Recognition of a bacterial DUF427 protein by a helical minibinder

A surface that mixes charged and nonpolar side chains poses an awkward chemical problem. A partner gains by shielding the nonpolar groups from water, but pays for every charge it buries without compensation. The site studied here, on a bacterial DUF427 domain-containing protein, was of this kind, with arginines and acidic residues lying among aromatic and aliphatic ones across its strands and loops.

Target sequence: MSHTAPDVTLVRDAIHNPAEPRHFMRVLPFAGSVVVRAGEVEIGRSTQALEVREVAYDIYPAVFYLPRADLDMARLRANPRTTHCPLKGDTEYFDIATDAGLIAEAAWSYVEVIEPAAVLRGYVAFDTRKVEVRTERAR

Starting design, a helical minibinder of 70 residues: PSPEELERKVEEALKKVEENPSDENLQALKDAMDLAEMYSDEVYDKMWPKAVKVLKEKGLSNEAIYILLN

Here is the predicted structure of the unmutated complex.
Amino acid sequence: MSHTAPDVTLVRDAIHNPAEPRHFMRVLPFAGSVVVRAGEVEIGRSTQALEVREVAYDIYPAVFYLPRADLDMARLRANPRTTHCPLKGDTEYFDIATDAGLIAEAAWSYVEVIEPAAVLRGYVAFDTRKVEVRTERAR
Amino acid sequence: PSPEELERKVEEALKKVEENPSDENLQALKDAMDLAEMYSDEVYDKMWPKAVKVLKEKGLSNEAIYILLN
């Protein structure tokens, strides 16, 4: 049993929700490659991805955000869904076009960013339940 | 270390945490996960959700799990 509750304000380089400090993330350059595929279609490939490790209601697997320059943006079709994160701001969503059709709401990008998360502006993340994201860390 | 050896080390550490989440056993789990992260993305990605599940079952908060593993 731990006698000391963790002080999340001590997490190095973390960005906290000021209304709830236990909601926080780190945004780190990923030293490696990230490849995104929808079925047999390669959506993107990047060595410039950002890795976001976040705690909110749950502890989540890392989410990889890729710059648009490394993505086949012609396959990302605007979707009217938007969401809000108190750490990052407001999103736009995309469907992903494949030869088999559209994969609905498969990607998002923070476009109205909150200042501490400004580095994420315009980067695109993907729903790993719908598309494959593979990483290979540089060693 | 081979992926099989990395995975086995994590599994052994998880079993000990399941039996008793002592500081020593938690540190051993962290060490095994760090070694996996260092040498094999495949093993790390496979074992991370399993480690999180065991730690939650033993009562660690999401914040404590984050500090231990991330």
């Amino acid at each position: 049993m731990s006698h000391t509750a963790p002080d999340v304000t001590l997490v190095r380089d973390a960005i906290h929700n000021p209304a709830e400090p236990r909601h926080f993330m780190r945004v780190l350059p990923f030293a490696g490659s990230v490849v995104v595929r929808a079925g047999e279609v390669e959506i993107g490939r990047s060595t410039q991805a950002l890795e976001v490790r976040e705690v909110a209601y749950d502890i989540y697997p890392a989410v990889f955000y890729l710059p648009r320059a490394d993505l086949d943006m012609a396959r990302l079709r605007a979707n009217p869904r938007t969401t809000h994160c108190p750490l990052k701001g407001d999103t736009e969503y995309f469907d992903i076009a494949t030869d088999a059709g559209l994969i609905a709401e498969a990607a998002w990008s923070y476009v109205e960013v909150i200042e501490p998360a400004a580095v994420l502006r315009g980067y695109v993340a993907f729903d790993t339940r719908k598309v494959e994201v593979r990483t290979e860390r540089a060693r | 270390p081979s992926p099989e050896e990395l995975e086995r080390k994590v599994e052994e550490a998880l079993k000990k945490v399941e039996e008793n989440p002592s500081d020593e056993n938690l540190q051993a789990l962290k060490d095994a996960m760090d070694l996996a992260e260092m040498y094999s993305d495949e093993v790390y990605d496979k074992m991370w959700p399993k480690a999180v599940k065991v730690l939650k079952e033993k009562g660690l908060s999401n914040e404590a799990i984050y500090i231990l593993l991330n």

A script chose the mutations and applied each set to the current lead, initially the starting design. Every structure, and every gain, loss or lack of change described here, was estimated by computation rather than measured.

1. The binder mutations Tyr39→Val, Ser40→Asn and Lys56→Glu were predicted to diminish binding greatly. Lys56, in helix 3, had formed a salt bridge with target Asp58, while Tyr39 and Ser40 only grazed target Arg139. The variant could not be placed reliably on the target. Setting one carboxylate against another was a plausible cause, although the mutations were not separated.

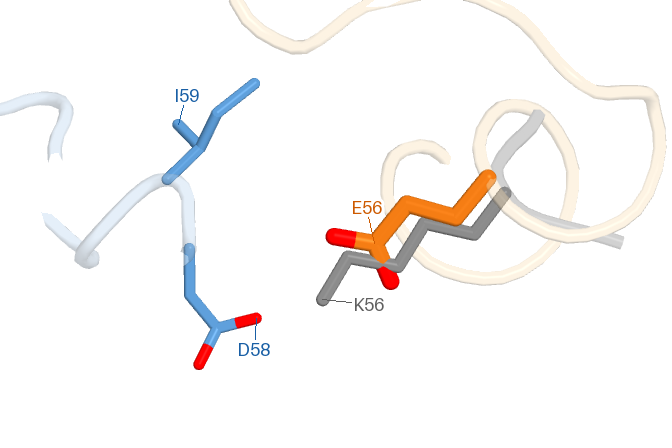
Binder Lys56→Glu beside target Asp58 and Ile59, with the old side chain in gray, the new one in orange and target residues in blue. Dashes in these pictures mark polar contacts in a single prediction; some don't hold up in repeat predictions, and the text doesn't count them.

2. Combining Tyr39→Phe, Ile65→Leu and Ile67→Gly gave a poorer predicted binder. Position 39 remained peripheral, and Leu65 rested against target Ile59 as isoleucine had, but Gly67 gave up the packing on target Pro6. That loss, or glycine's tendency to loosen a helix, may have accounted for the decline.

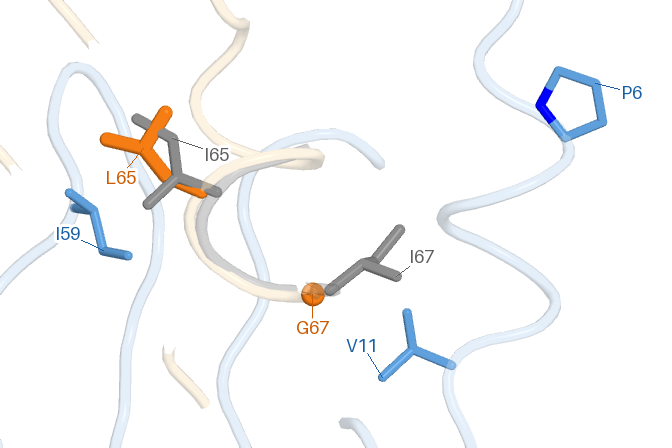
Binder Ile65→Leu and Ile67→Gly with target Pro6, Val11 and Ile59.

3. For Met38→Phe with Tyr66→Phe, the predicted effect was positive, and this variant became the current lead. Tyr66, in helix 4, had lain against target Phe24, Arg53, Val55 and Ile59 and hydrogen-bonded to Arg26. Phe66 lost that bond but kept the packing and extended it to target Val11 and Arg26, suggesting that a plain ring suited this patch. Position 38 retained its backbone hydrogen bond to target Arg139, and neither mutation could be credited alone.

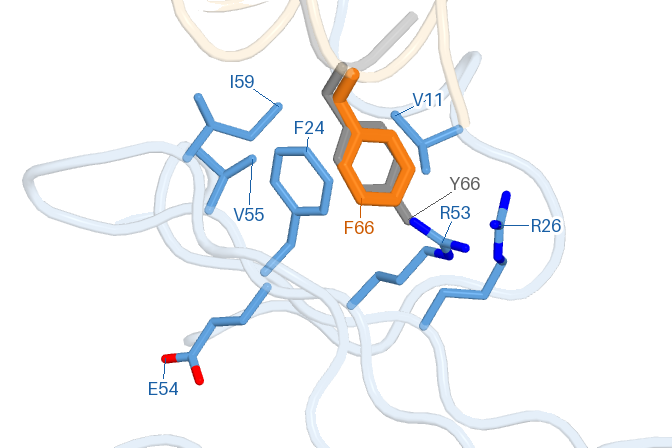
Binder Tyr66→Phe among target Val11, Phe24, Arg26, Arg53, Val55 and Ile59.

4. Trp48→Phe was expected to reduce affinity sharply. From helix 3, the tryptophan had spanned target Ile59, Tyr60 and Pro61, whereas phenylalanine reached only Ile59. Binder Phe66 also lost touch with that isoleucine. Aromatic character was evidently not enough, and this target loop seemed to need the breadth of an indole.

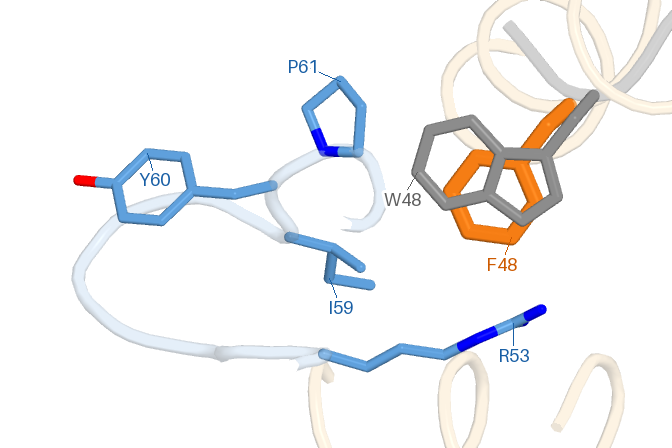
Binder Trp48→Phe with target Arg53, Ile59, Tyr60 and Pro61.

5. Asp45→Leu and Ile67→Glu together had a negative predicted effect. Asp45 had brushed target Thr135, and leucine found no lasting partner there. Glu67 kept the contact with target Val11 but lost Pro6, and binder Asp41 lost its salt bridge to target Arg139. A carboxylate was probably a poor substitute for isoleucine beside nonpolar neighbors.

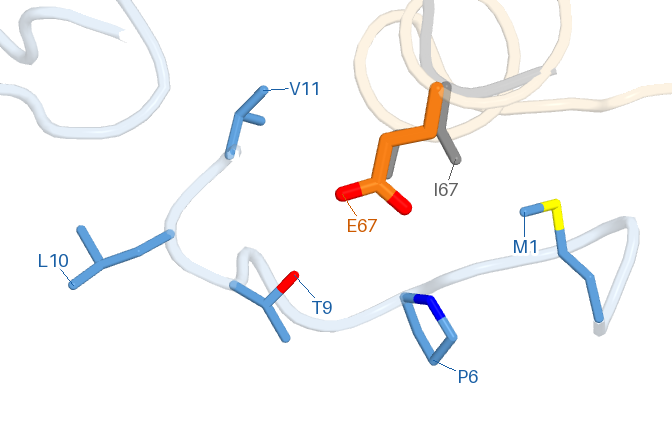
Binder Ile67→Glu near target Met1, Pro6, Thr9, Leu10 and Val11.

6. The pair Tyr39→Gln and Phe66→Val was predicted to diminish binding. Position 39 stayed at the margin, but Val66 touched only target Phe24 out of the broad patch that the ring had covered. A short, branched side chain presumably could not reach across it, and valine is also a modest helix former.

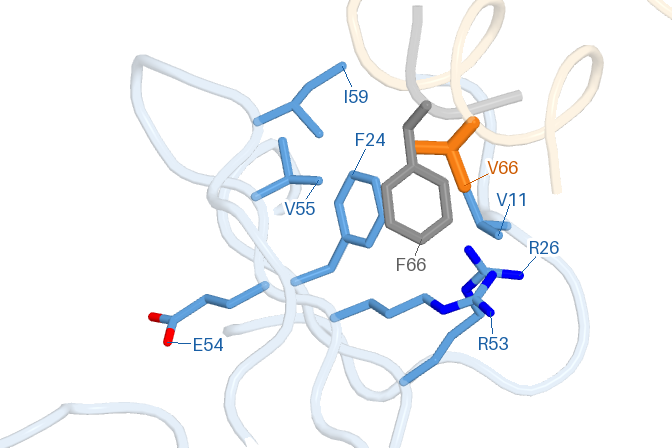
Binder Phe66→Val among target Val11, Phe24, Arg26, Arg53, Val55 and Ile59.

7. With Val52→Ala, Ala64→Gly and Phe66→Arg, the design was a much poorer predicted binder. Val52 had lightly touched target Ile59, Ala64 had met target Pro6, and Phe66 had covered the patch around target Phe24. No dependable binding geometry emerged. A positive charge beside target Arg26 and Arg53 was a likely liability, perhaps compounded by glycine in helix 4.

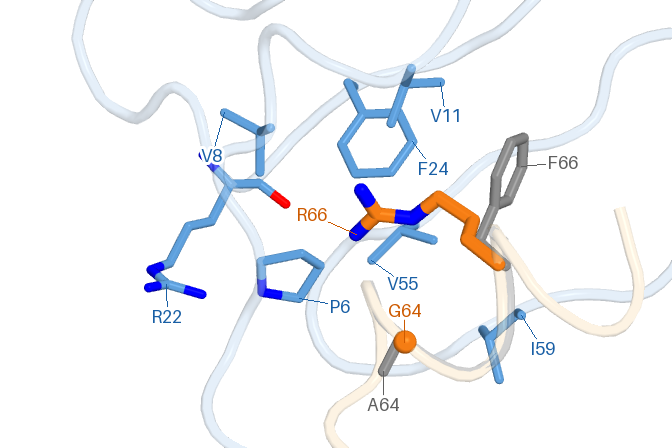
Binder Phe66→Arg and Ala64→Gly, laid onto the earlier design's pose, with target Pro6, Val11, Phe24, Val55 and Ile59.

8. Glu63→Asp left predicted binding essentially unchanged and was not carried forward. Glutamate, in helix 4, had paired with target Arg22 and lain against Pro6, Val8 and Phe24. The shorter aspartate retained only the contact with target Phe24. The salt bridge apparently contributed little, as is common when water competes for both charges.

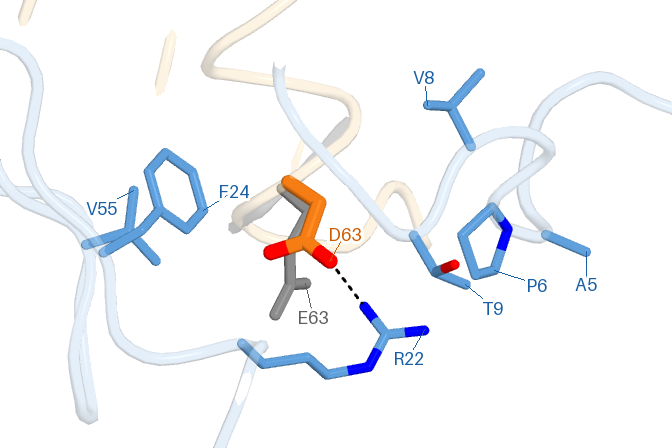
Binder Glu63→Asp with target Pro6, Val8, Arg22 and Phe24.

9. For Lys56→Phe, the predicted effect was strongly negative. The mutation removed the cation that had paired with target Asp58, and the binder no longer had a well-defined position on the target. This single change tied the loss to position 56, where a nonpolar ring presumably offered the aspartate nothing in place of the charge.

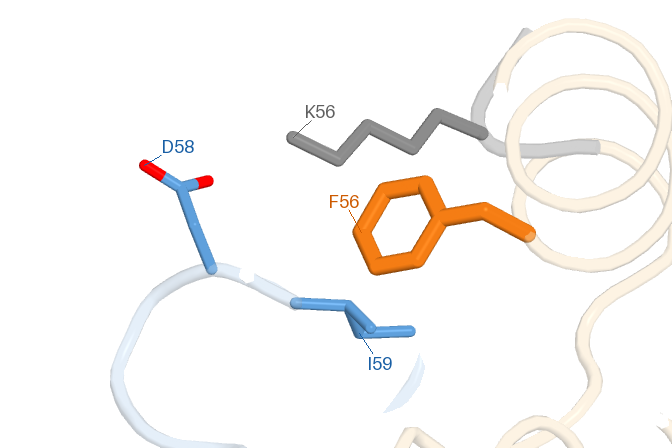
Binder Lys56→Phe beside target Asp58 and Ile59.

10. Leu26→Val combined with Trp48→Ala was expected to reduce affinity substantially. Leu26, in helix 2, had touched target His3, and Trp48 had covered target Ile59, Tyr60 and Pro61. Neither replacement held a steady contact. In view of variant 4, removal of the indole was probably the larger cost.

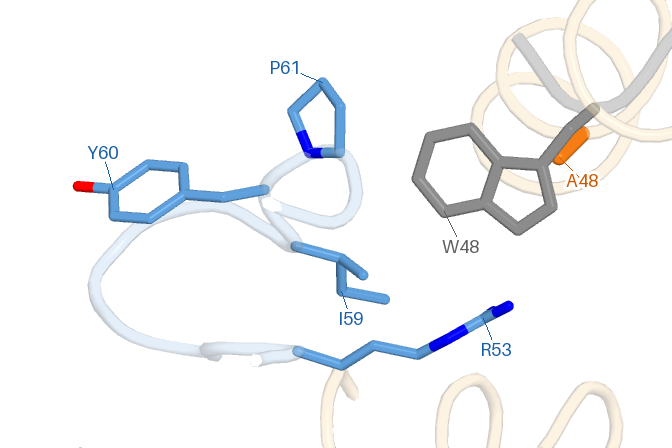
Binder Trp48→Ala with target Arg53, Ile59, Tyr60 and Pro61.

11. Trp48→Tyr, Leu60→Phe and Ser61→Pro yielded a poorer predicted binder. The binder's loop positions 60 and 61 kept their respective contacts with target His3 and Ala5. Tyr48, however, only skimmed target Arg53 and Ile59 and no longer packed against Tyr60 or Pro61. A single ring again seemed an inadequate replacement for tryptophan.

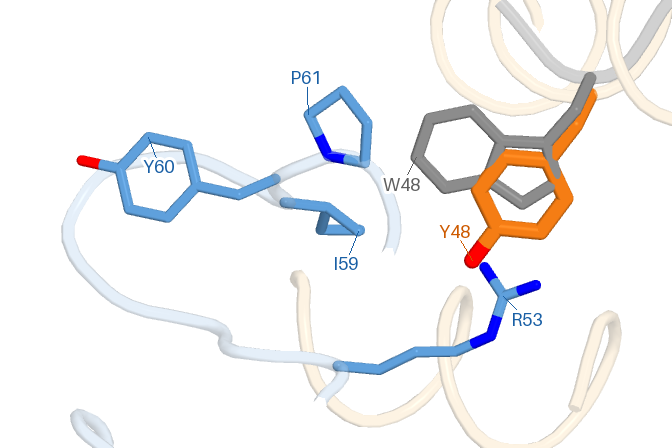
Binder Trp48→Tyr with target Arg53, Ile59, Tyr60 and Pro61.

12. Together, Glu37→Arg, Asp41→Tyr and Trp48→Phe were predicted to diminish binding. The original acids had formed salt bridges with target Arg137, and Asp41 also with Arg139. In the variant the binder shifted: Arg37 paired with target Glu51, while Tyr41 hydrogen-bonded to that glutamate and lay against target Phe30, Phe64 and Thr135. Phe48 met target Arg53 and Ile59 but missed Tyr60 and Pro61. Because Trp48→Phe had been costly alone, the other mutations were not necessarily harmful.

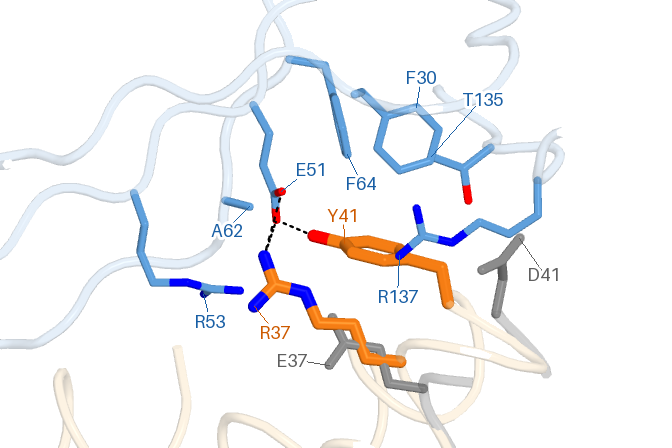
Binder Asp41→Tyr and Glu37→Arg with target Phe30, Glu51, Phe64, Thr135 and Arg137.

13. Leu60→Val with Phe66→Asp had a large negative predicted effect. Position 60 let go of target His3, Asp66 kept only target Val55 from the ring's former neighbors, and the binder moved on the surface. A small, strongly hydrated carboxylate probably could not replace the nonpolar packing, even with arginines nearby.

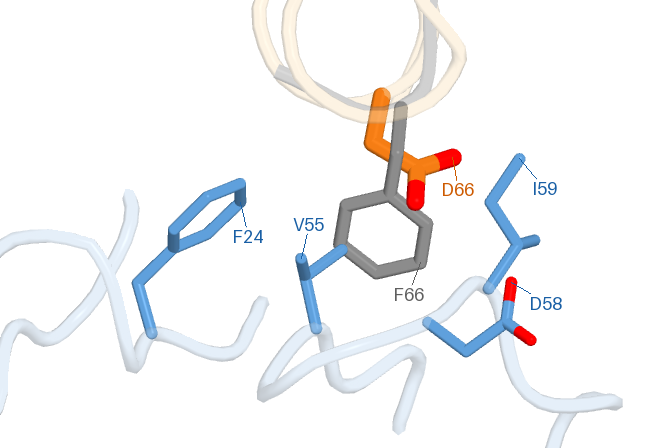
Binder Phe66→Asp, with the old binder laid onto the new pose, near target Phe24, Val55, Asp58 and Ile59.

14. The variant bearing Asp41→His, Tyr44→Glu and Glu63→Asp was a far poorer predicted binder. His41 exchanged salt bridges to target Arg137 and Arg139 for packing on Phe30 and Thr135. Glu44 formed a salt bridge with target Arg53, which tyrosine had scarcely touched, while Asp63 lost the pairing with target Arg22 and made only glancing contacts. Since Glu63→Asp had been neutral alone, suspicion fell on positions 41 and 44, but the contacts did not settle which mattered.

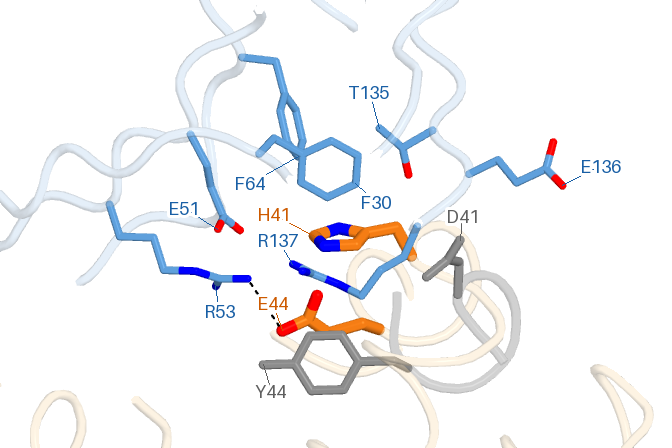
Binder Asp41→His and Tyr44→Glu with target Phe30, Arg53, Thr135 and Arg137.

15. Ser61→Leu was expected to reduce affinity markedly. Serine, in the loop before helix 4, had sat against target Ala5. Leucine instead engaged target Tyr57 and Ile59 in a shifted complex, in which binder Trp48 lost target Tyr60 and binder Glu37 lost target Arg137. The added bulk may have displaced the binder, or the serine may have been needed to cap its helix.

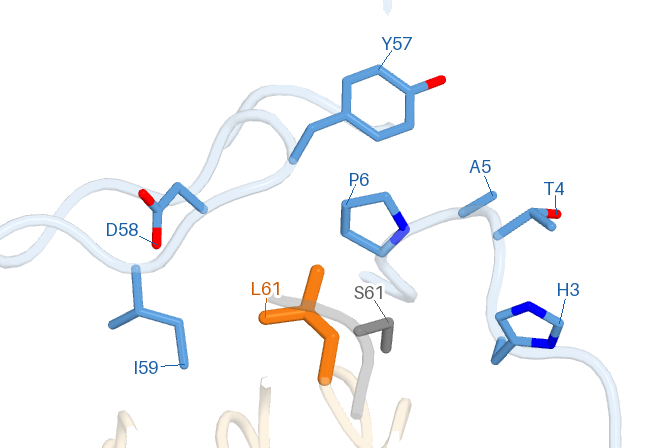
Binder Ser61→Leu with target His3, Ala5, Pro6, Tyr57 and Ile59.

16. Glu37→Gln, Phe38→Asn and Asp41→Phe were predicted to boost binding, and all three passed into the current lead. The salt bridges to target Arg137 and Arg139 disappeared, and Phe41, in helix 3, settled against target Ala62, Phe64, Val133 and Thr135. Gln37 hydrogen-bonded to target Glu51 and Arg53, while Asn38 traded a backbone bond with target Arg139 for a hydrogen bond to Arg137. Binder Tyr44 also gained packing on target Pro61 and a hydrogen bond to the backbone of Ala62. Covering a largely nonpolar patch plausibly outweighed the lost ion pairs, though no single mutation could be credited.

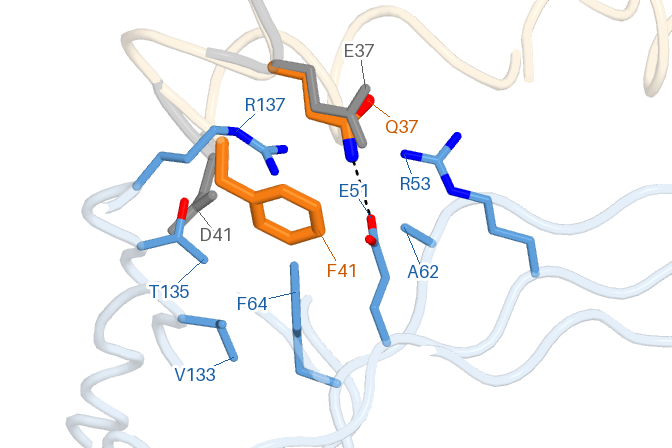
Binder Asp41→Phe and Glu37→Gln, with the old binder laid onto the new pose, near target Glu51, Arg53, Ala62, Phe64, Val133 and Thr135.

17. For Glu63→Asp, Ile67→Pro and Asn70→Gln, the predicted effect was severely negative. Glu63 had paired with target Arg22, Ile67 had grazed target Val11, and the terminal Asn70 had hydrogen-bonded to target Arg53 and, through its backbone, to Arg26. No credible complex was obtained. Proline, which lacks the amide hydrogen a helix relies on, may have distorted helix 4 right beside Phe66.

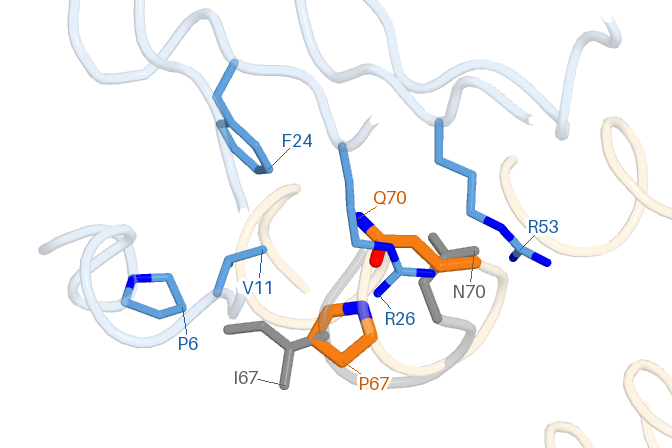
Binder Asn70→Gln and Ile67→Pro, laid onto the earlier design's pose, with target Pro6, Val11, Phe24, Arg26 and Arg53.

18. Asn38→Phe was expected to enhance affinity, and the variant became the current lead. The restored ring in helix 2 packed against target Arg137, replacing asparagine's hydrogen bond to the same residue. Arginine's flat guanidinium group and methylene chain both make good partners for an aromatic face, which probably explained the gain. The result also suggested that variant 16 had improved despite its asparagine.

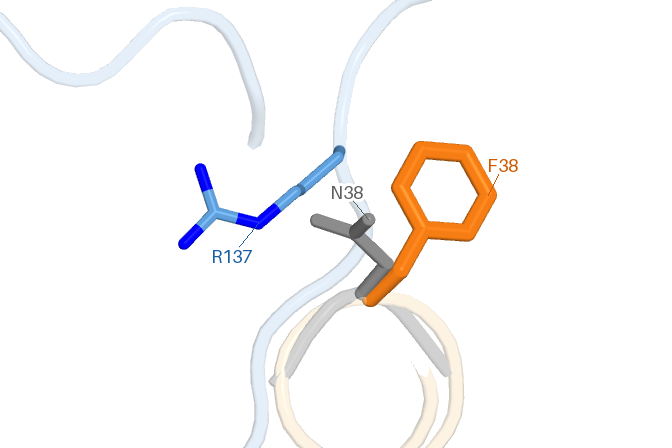
Binder Asn38→Phe beside target Arg137.

19. Phe41→Tyr, Phe66→Tyr and Ile67→Leu were predicted to diminish binding greatly. Phe41 had rested on target Phe64, Val133 and Thr135, Phe66 had covered the patch around target Phe24, and Ile67 had barely reached target Pro6. The variant had no reliable placement. Burying hydroxyl groups may have been costly, but tyrosine at either position had allowed a defined complex in earlier designs, so the size of the loss remained unexplained.

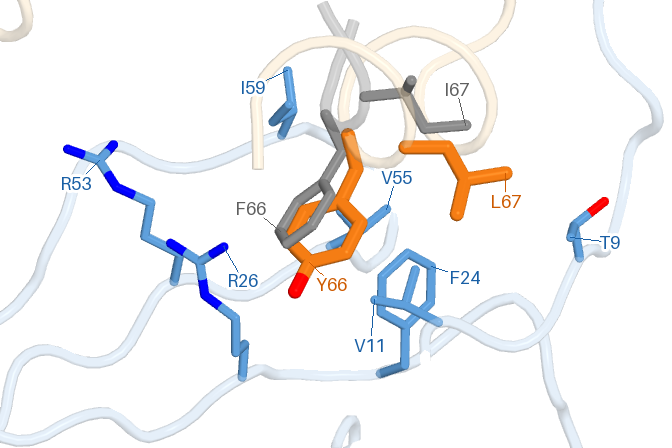
Binder Phe66→Tyr and Ile67→Leu with target Val11, Phe24, Arg26, Arg53, Val55 and Ile59.

The best design overall was variant 18, a far better predicted binder than the starting design, with a confidently modelled interface. It carried Glu37→Gln, Met38→Phe, Asp41→Phe and Tyr66→Phe.

Final sequence: PSPEELERKVEEALKKVEENPSDENLQALKDAMDLAQFYSFEVYDKMWPKAVKVLKEKGLSNEAIFILLN

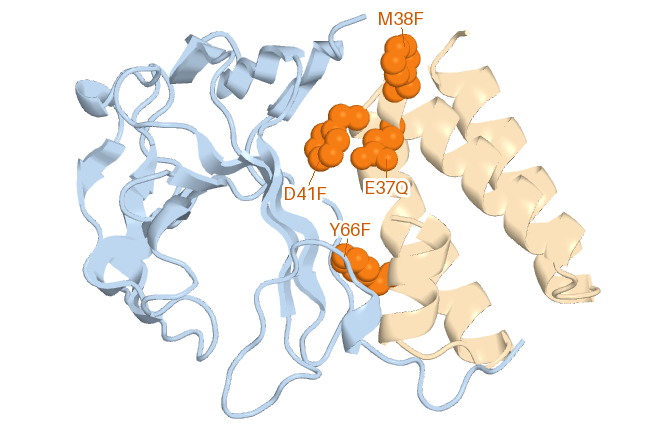
The final complex, with the target in pale blue, the binder in pale orange and the side chains that differ from the start as orange spheres.

The predictions favored a binder that laid aromatic rings on the target's nonpolar patches. They called for tryptophan at position 48 across target Ile59, Tyr60 and Pro61, and phenylalanine at 38 against target Arg137, each supported by a single mutation. Phenylalanine was also preferred at 66, around target Phe24 and Val55, and at 41, on target Phe64 and Val133, although that evidence came from combined mutations.

Among the binder's polar residues, the predictions most clearly favored lysine at 56, opposite target Asp58, and the small serine at 61. Glutamine at 37 and asparagine at 70 supplied hydrogen bonds to target arginines, while either acid served at 63. The changes to avoid were smaller side chains at 48, loss of the positive charge at 56 and added bulk at 61. Less certainly, the predictions also disfavored short or charged residues at 66, glycine or proline in helix 4, and tyrosines at 41 and 66 together.